# Reading an Interface: A Nanobody Against a FimT Family Protein

The target is a pilus assembly FimT family protein from *Photobacterium leiognathi*.

Target sequence: MAAPSFNNLFASNTMKRTSTELRGLIVAAKSEAVMRGTDVYLHTIGLTSTKTLTDNWCLIATTDATITDCDHSNVLYKVDGSQMTGLNIQRHDSYATIRIDKMNGQPDFNNSALPIDWITFEKESGKAPIYPL

Starting nanobody, with residues counted sequentially along the chain: QVQLQESGGGLVQAGGSLRLSCAASGITISGNDMAWYRQTPGKQRERIAIISESGNTLYVDSVKGRFTISRDDAKNTMYLQMNSLIPEDTAVYYCNLRVETPRKTYDFWGRGTQVTVSS

In silico complex, binder last:
Amino acid sequence: MAAPSFNNLFASNTMKRTSTELRGLIVAAKSEAVMRGTDVYLHTIGLTSTKTLTDNWCLIATTDATITDCDHSNVLYKVDGSQMTGLNIQRHDSYATIRIDKMNGQPDFNNSALPIDWITFEKESGKAPIYPL
Amino acid sequence: QVQLQESGGGLVQAGGSLRLSCAASGITISGNDMAWYRQTPGKQRERIAIISESGNTLYVDSVKGRFTISRDDAKNTMYLQMNSLIPEDTAVYYCNLRVETPRKTYDFWGRGTQVTVSS
């Protein structure tokens, strides 16, 4: 068994924080859907299927599907790309928006499962590791 | 003026087929995700099929294998081929175009086209 890679030891704090915040939002959204008894909508905004260096994106959770603005005051949760600068980031080509069903806390597509590669990112330039969700 | 115009709806017997079209004007569909939604009286509008800017597709389980979404960016048009129709497919079908910007997305909708499947 090889020793842990030195690349893993140098993963940026930004990448770890981004992964933690994205995962935390998803967990919170699933819990909110079941606890509130209402669907929760996850919207990626400002992301495409092409990995792009950008901080002008967000992931929001809302109970109102028409709220698709990173700066809207009435979102339940938000991860804002302006706090996660220096990332090359993309979303899965087919999953700009996911509805979390209120009955079971599961997404409405892909056999009721979030795709493992829904949002992926890496540090700008160099060989930073890719972080899938 | 952005406009999405659905066509191809109508009355069809169970087991039949229809092909819906959504023609866009005032905006190019190239580079944007599109979707078909449907709505029955008393229910929320549901998204049933998505086609991404690059042509990747997703379907809800109730239509998978029977419906096919496609796009022709040169004609600025999206399609929904509906085969093996059942009465439960009766609904108003809406075309959706999602436009991505850095901080906000915009959804454009067609007026809808009625599909009625008789038993």
């Amino acid at each position: 068994m090889a020793a842990p890679s030195f690349n893993n030891l140098f993963a940026s704090n930004t990448m770890k924080r981004t992964s933690t915040e994205l995962r935390g939002l998803i967990v919170a959204a699933k819990s909110e859907a079941v606890m509130r008894g209402t669907d929760v909508y996850l919207h990626t905004i400002g992301l495409t299927s092409t990995k792009t260096l950008t901080d002008n994106w967000c992931l929001i959770a809302t109970t109102d599907a028409t709220i698709t603005d990173c700066d809207h005051s009435n979102v339940l949760y938000k991860v804002d790309g302006s706090q996660m600068t220096g990332l090359n980031i993309q979303r899965h080509d087919s999953y700009a928006t996911i509805r979390i069903d209120k009955m079971n806390g599961q997404p409405d597509f892909n056999n009721s499962a979030l795709p493992i590669d829904w949002i992926t990112f890496e540090k700008e330039s160099g060989k930073a590791p890719i972080y899938p969700l | 003026q952005v406009q999405l115009q659905e066509s191809g709806g109508g009355l069809v017997q169970a087991g039949g087929s229809l092909r819906l079209s959504c023609a866009a004007s005032g905006i190019t569909i190239s580079g944007n995700d599109m979707a078909w939604y449907r709505q029955t009286p008393g229910k929320q509008r549901e998204r049933i099929a998505i086609i991404s800017e690059s042509g990747n597709t997703l379907y809800v389980d109730s239509v998978k294998g029977r419906f096919t979404i496609s796009r022709d960016d040169a004609k600025n048009t999206m399609y929904l081929q509906m085969n093996s129709l059942i009465p439960e497919d009766t609904a108003v079908y809406y075309c959706n175009l999602r436009v991505e910007t850095p901080r906000k997305t915009y959804d454009f909708w067609g007026r809808g086209t009625q599909v009625t499947v008789s038993s």

Every structure here is modelled, and every verdict on binding comes from computation on the interface, not from experiment.

## CDR1 and the end of CDR2

Q: Asp33 sits in CDR1 of the binder. How does the mutant with the swap Asp33→Arg compare with the starting design?

A: It is predicted to be deleterious, so the starting design remains the running best. Asp33 forms a salt bridge with the target's Arg91, although it also lies close to the like-charged Asp93. Arg33 finds no lasting contact on the target. The lost salt bridge is the likely cost, since an arginine cannot pair with another arginine as an aspartate can.

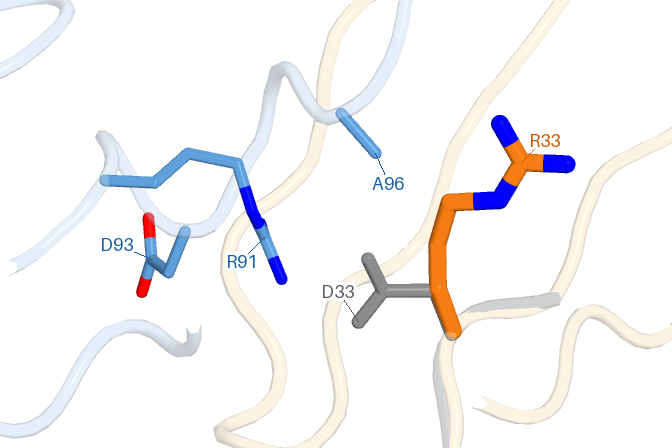
Close-up of Asp33→Arg, with the old side chain gray, the new one orange and the target's Arg91, Asp93 and Ala96 blue. Each close-up shows one of several predicted models, with close polar atoms joined by dashes; only those that persist from model to model count as bonds in the text.

Q: Tyr59 lies at the far end of CDR2. What does the swap Tyr59→Phe do?

A: This mutant is predicted to be neutral, and the running best is unchanged. Tyr59 only grazes the target's Phe109, and Phe59 makes no steady contact at all. With so little resting on this side chain, losing its hydroxyl probably matters little.

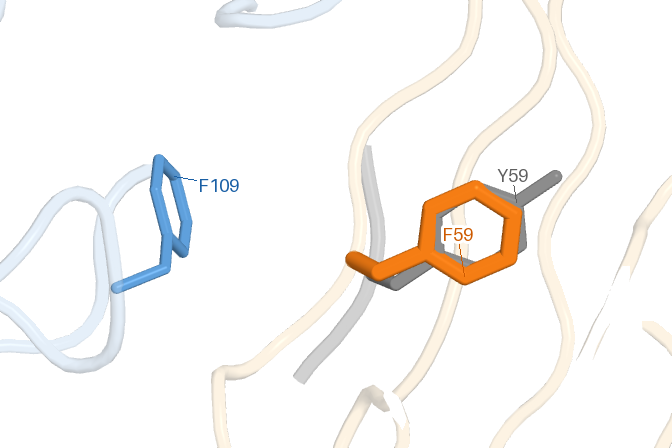
Close-up of Tyr59→Phe beside the target's Phe109.

## The CDR3 loop

Q: Glu100 is in CDR3. What follows from Glu100→Asp, which shortens the side chain but keeps its charge?

A: The swap is predicted to be neutral and is not carried forward. Glu100 packs against the target's Ile45 and Gly46, and its side chain hydrogen-bonds to the backbone of Gly46 and Leu47. Asp100 keeps only the bond to the Gly46 backbone. That surviving bond, still made by an acid, may be what holds the prediction level.

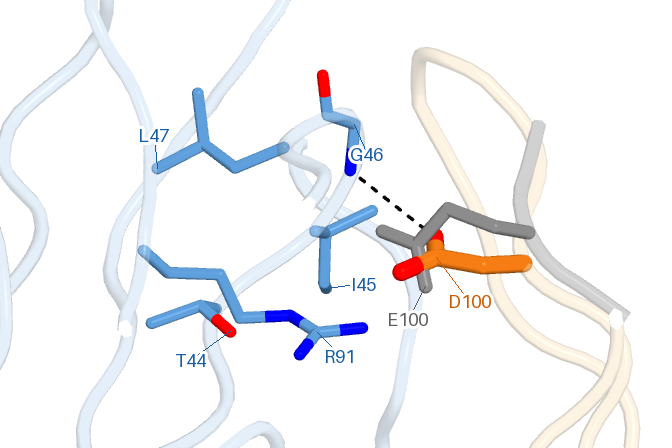
Close-up of Glu100→Asp with the target's Thr44, Ile45, Gly46, Leu47 and Arg91.

Q: Arg98 stands near the start of CDR3. How does Arg98→Asn fare?

A: It is predicted to be deleterious, and the running best stays as it was. Arg98 packs on the target's Ala96 and hydrogen-bonds to Thr97; Asn98 holds neither. Elsewhere, the binder's Arg47 and Arg103 lose side-chain hydrogen bonds to the backbones of Thr97 and Trp57, while Glu53 gains one to Thr50. Asparagine is probably too short to reach what arginine reaches.

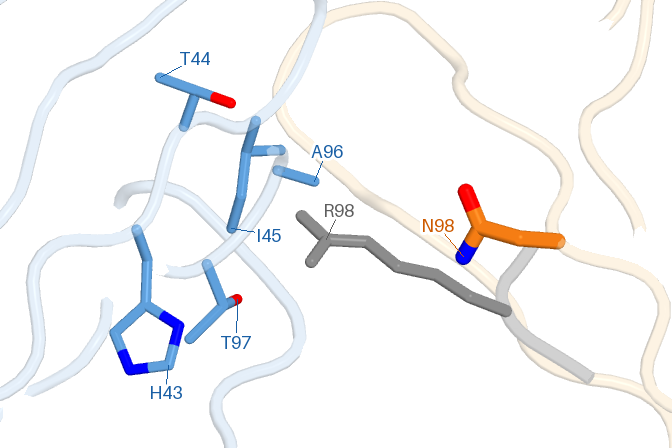
Close-up of Arg98→Asn with the target's His43, Thr44, Ile45, Ala96 and Thr97.

Q: Arg103 is deep in CDR3. What happens to the mutant with Arg103→Val?

A: It is predicted to be strongly deleterious, and Arg103 stays. This arginine forms salt bridges with the target's Asp71 and Asp80, packs on Asn56 and Cys70, and hydrogen-bonds to the Trp57 backbone; its own backbone pairs with that of Cys70. Lys78, a like charge, is also close. For Val103 the model settles on no reliable placement, so its contacts cannot be read. Valine has no charge to offer the two aspartates, which is the likeliest reason.

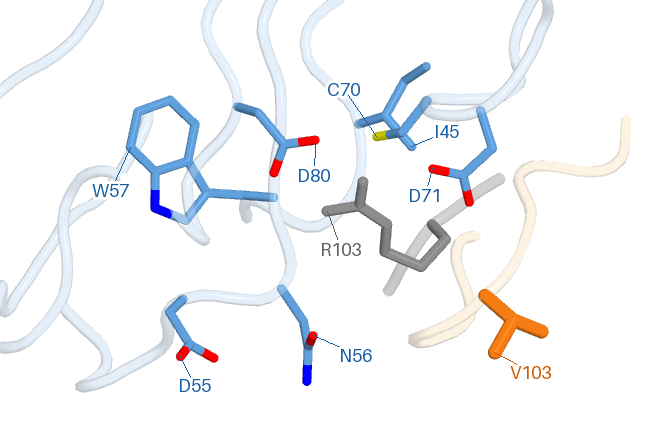
Arg103→Val laid onto the earlier design's pose, with the target's Ile45, Asp55, Asn56, Trp57, Cys70, Asp71 and Asp80.

Q: What if the same residue becomes polar instead, through Arg103→Asn?

A: This too is predicted to be strongly deleterious, leaving the running best in place. Again the modelled placement is unreliable, and the arginine's salt bridges with Asp71 and Asp80 have no counterpart. Polarity without positive charge seems not to be enough.

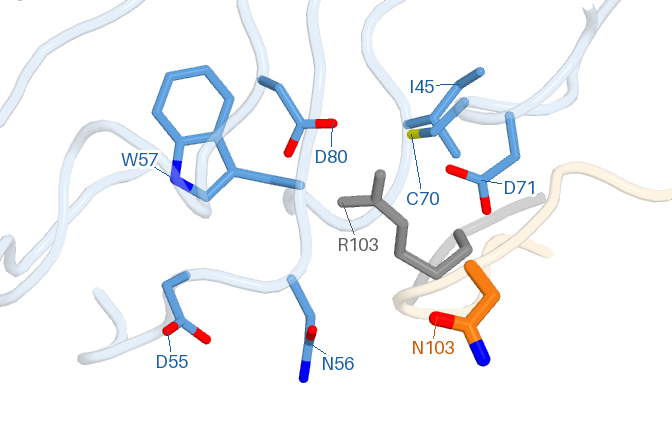
Arg103→Asn laid onto the earlier design's pose, with the target's Ile45, Asp55, Asn56, Trp57, Cys70, Asp71 and Asp80.

Q: And a large aromatic side chain, Arg103→Tyr?

A: Strongly deleterious is the prediction here as well, and the swap is dropped. The model gives Tyr103 no trustworthy position against the target. Tyrosine brings bulk and a ring, but neither is likely to stand in for a positive charge between Asp71 and Asp80.

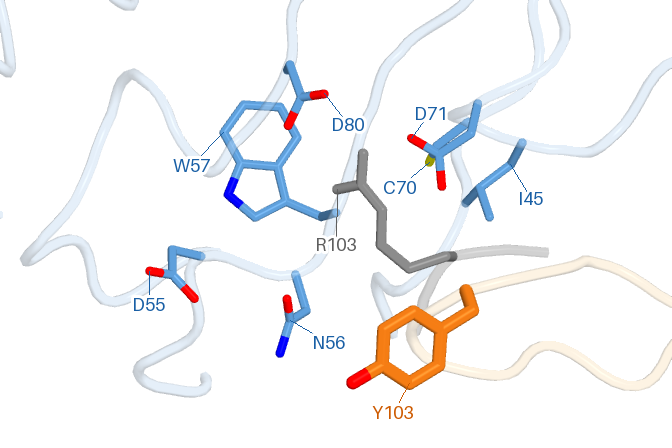
Arg103→Tyr laid onto the earlier design's pose, with the target's Ile45, Asp55, Asn56, Trp57, Cys70, Asp71 and Asp80.

Q: What does reversing the charge do, with Arg103→Glu?

A: The mutant is predicted to be strongly deleterious, so Arg103 is kept. No dependable pose emerges. A glutamate here would probably be repelled by Asp71 and Asp80, the residues that arginine pairs with.

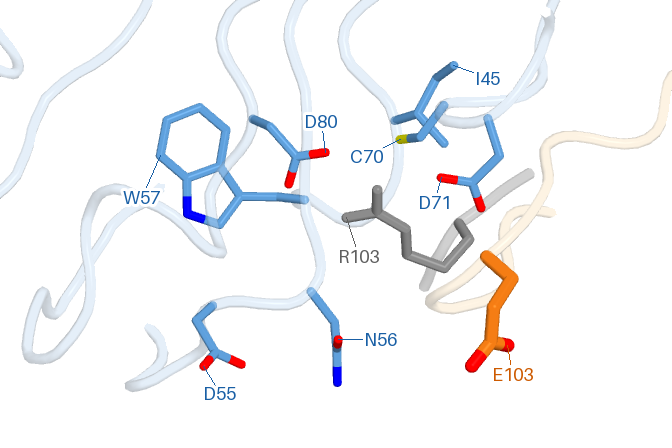
Arg103→Glu laid onto the earlier design's pose, with the target's Ile45, Asp55, Asn56, Trp57, Cys70, Asp71 and Asp80.

Q: Back at position 98, what is the effect of Arg98→Gln?

A: It is predicted to be beneficial, and Gln98 joins the running best. The contacts do not explain the gain: Arg98's packing on Ala96 and hydrogen bond to Thr97 shrink to a light touch on both, and the binder's Thr105 stops packing on Ile45. Compared with Asn98, which holds nothing steadily, the longer glutamine may at least stay within reach of the surface.

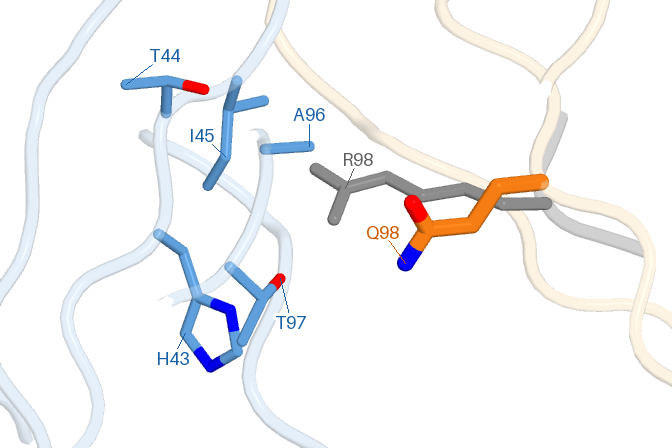
Close-up of Arg98→Gln with the target's His43, Thr44, Ile45, Ala96 and Thr97.

## CDR1 and CDR2 around Arg91 and Asp93

Q: With Gln98 in place, how does Asp33→Arg compare with the running best?

A: It is predicted to be beneficial, and Arg33 is carried forward alongside Gln98. Asp33's salt bridge with Arg91 is lost, and Arg33 now sits near that like charge, but it packs on the target's Ala96. The binder's Glu53 gains a salt bridge with Arg91, and Glu100 packs on Ile45 and Gly46. Glu53 taking over the pairing with Arg91 may be what makes Arg33 acceptable here.

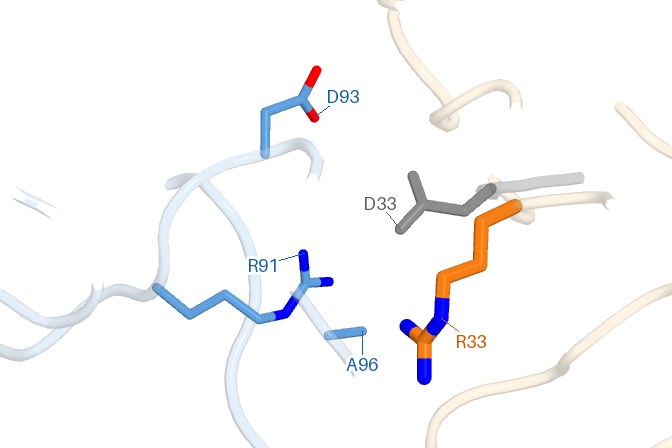
Close-up of Asp33→Arg with the target's Arg91, Asp93 and Ala96.

Q: Ser52 belongs to CDR2. What does Ser52→Gly, which removes its side chain, do?

A: The swap is predicted to be neutral, and the running best keeps Ser52. The serine hydrogen-bonds to and packs on the target's Asp93, whereas Gly52 merely brushes Asp93 and Ser94. Ser54 also loses its hydrogen bond to Asp93, yet Glu53 gains hydrogen bonds and packing at Ser49. Those gains may offset the losses.

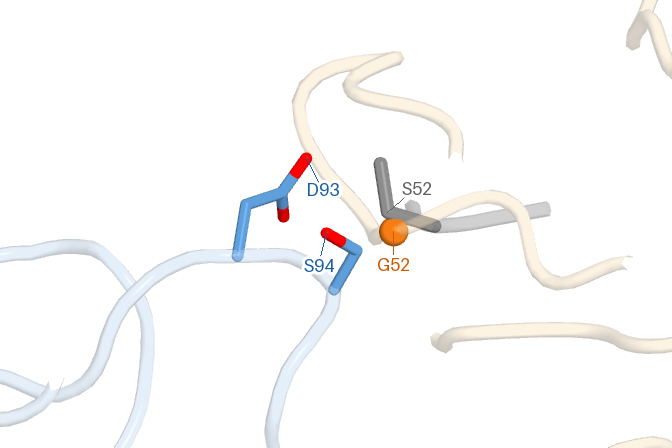
Close-up of Ser52→Gly with the target's Asp93 and Ser94.

## CDR3 along Ile45, Gly46 and Thr68

Q: Thr105 is at the end of CDR3. What comes of Thr105→Asn?

A: This mutant is predicted to be strongly deleterious and goes no further. Thr105 holds the target's Thr68 through its backbone, and Asn105 keeps those bonds while also packing on Ile45. The neighbours change more: Glu100 loses its packing on Ile45 and its bond to the Gly46 backbone, and pairs with Arg91 in place of Glu53. That disturbance may contribute, but the contacts do not fully account for so large a drop.

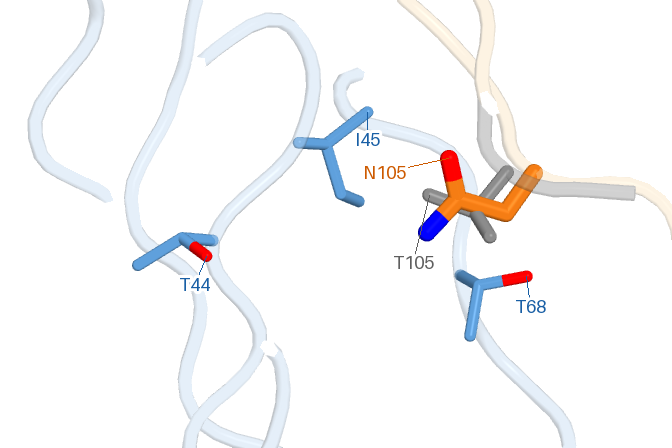
Close-up of Thr105→Asn with the target's Thr44, Ile45 and Thr68.

Q: Glu100→Ile trades an acid for a greasy side chain. How does it fare?

A: It is predicted to be strongly deleterious, and Glu100 remains. The glutamate packs on Ile45 and Gly46 and hydrogen-bonds to the Gly46 backbone; Ile100 only packs on Gly46. Farther off, Arg47 and Ile50 stop packing on the target's Phe109. Isoleucine's side chain cannot hydrogen-bond, a likely part of the cost.

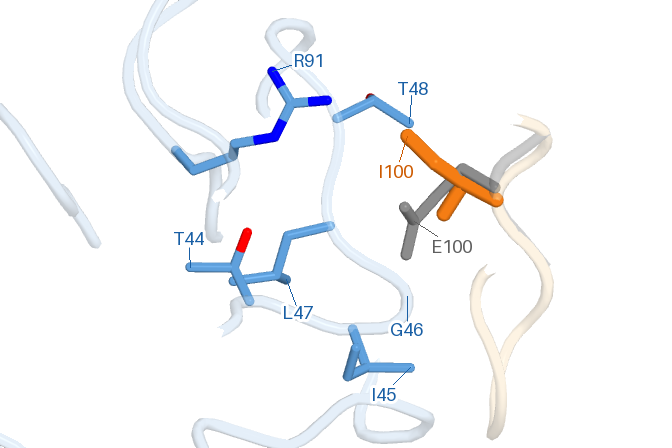
Close-up of Glu100→Ile with the target's Thr44, Ile45, Gly46, Leu47, Thr48 and Arg91.

## CDR2 from Asp93 to Asn110

Q: Ser54 is in CDR2. What does Ser54→Asp do?

A: It is predicted to be strongly deleterious, and the serine is retained. Ser54 hydrogen-bonds to the target's Asp93, while the model cannot place Asp54 with any confidence. Two negative charges brought together here would be expected to repel.

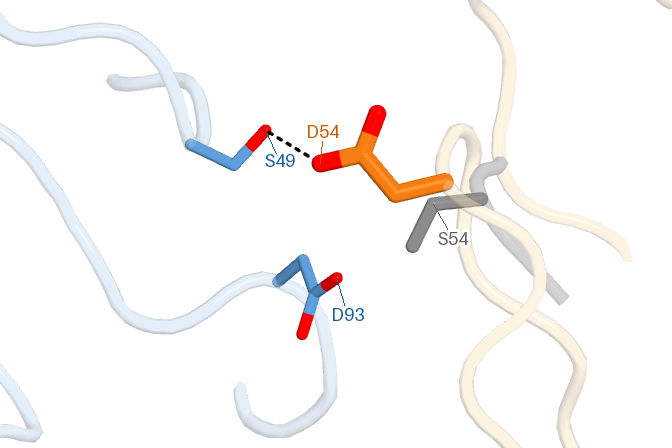
Close-up of Ser54→Asp with the target's Ser49 and Asp93.

Q: Leu58 is also in CDR2. What happens with Leu58→Asp?

A: The swap is predicted to be beneficial, and Asp58 enters the running best with Gln98 and Arg33. Leu58 packs on the target's Ser94, Tyr95 and Phe109. Asp58 still packs on Tyr95 and Phe109, and adds hydrogen bonds to Tyr95 and to the Asn110 backbone. Nearby, Lys64 gains a hydrogen bond to Asn111. A polar side chain probably suits this spot because it finds polar partners there.

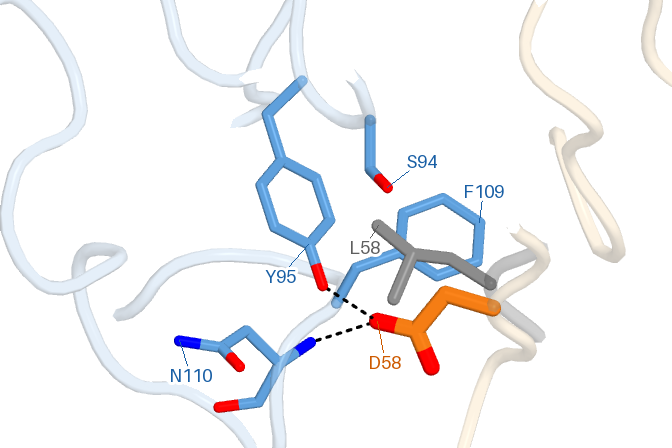
Close-up of Leu58→Asp with the target's Ser94, Tyr95, Phe109 and Asn110.

## CDR3 between Asp71 and Asp80

Q: In this background, what does Arg103→Pro do?

A: It is predicted to be strongly deleterious, and Arg103 stays. The whole pose shifts, and Pro103 has no steady contact where the arginine had its salt bridges with Asp71 and Asp80. Glu100's packing on Gly46 and Thr101's backbone pairing with it also go. Proline, being uncharged, cannot replace those salt bridges.

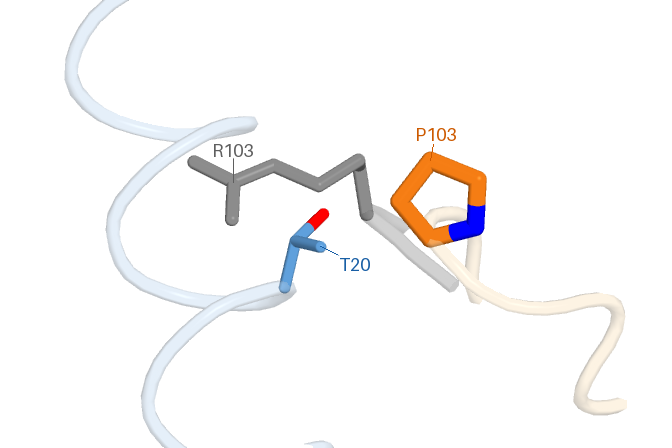
Arg103→Pro, with the old binder laid onto the new pose and the target's Thr20 drawn.

## The best design and what the target wants

The overall best carries Arg98→Gln, Asp33→Arg and Leu58→Asp, and together they are predicted to be strongly beneficial relative to the start.

Best design: QVQLQESGGGLVQAGGSLRLSCAASGITISGNRMAWYRQTPGKQRERIAIISESGNTDYVDSVKGRFTISRDDAKNTMYLQMNSLIPEDTAVYYCNLQVETPRKTYDFWGRGTQVTVSS

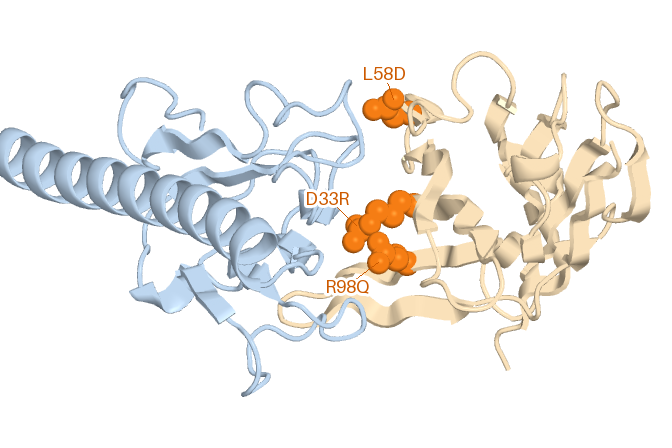
The whole complex, target pale blue and binder pale orange, with the side chains that differ from the start as orange spheres.

The predictions favor an arginine at 103 above all, facing the target's Asp71 and Asp80. Greasy, polar, aromatic, acidic and proline replacements all fail there in the model; lysine is untested. Position 100 favors an acid that can bond to the Gly46 backbone: aspartate is tolerated, isoleucine is not.

In CDR2, position 58 favors aspartate over leucine, near Tyr95 and Asn110. Position 54 favors a small, polar serine, and a negative charge facing Asp93 is best avoided. Positions 52 and 59 look forgiving, at least to glycine and phenylalanine.

Positions 98 and 33 need more care. Glutamine is favored at 98 and asparagine is not, for reasons the contacts leave open. Arginine at 33 is favored only once Gln98 is present, so a swap rejected in one background can deserve another look in the next. At 105, threonine is favored over asparagine, again without a full explanation. Arg47 and Ile50, which rest on Phe109 in the best design, are untested but seem worth keeping.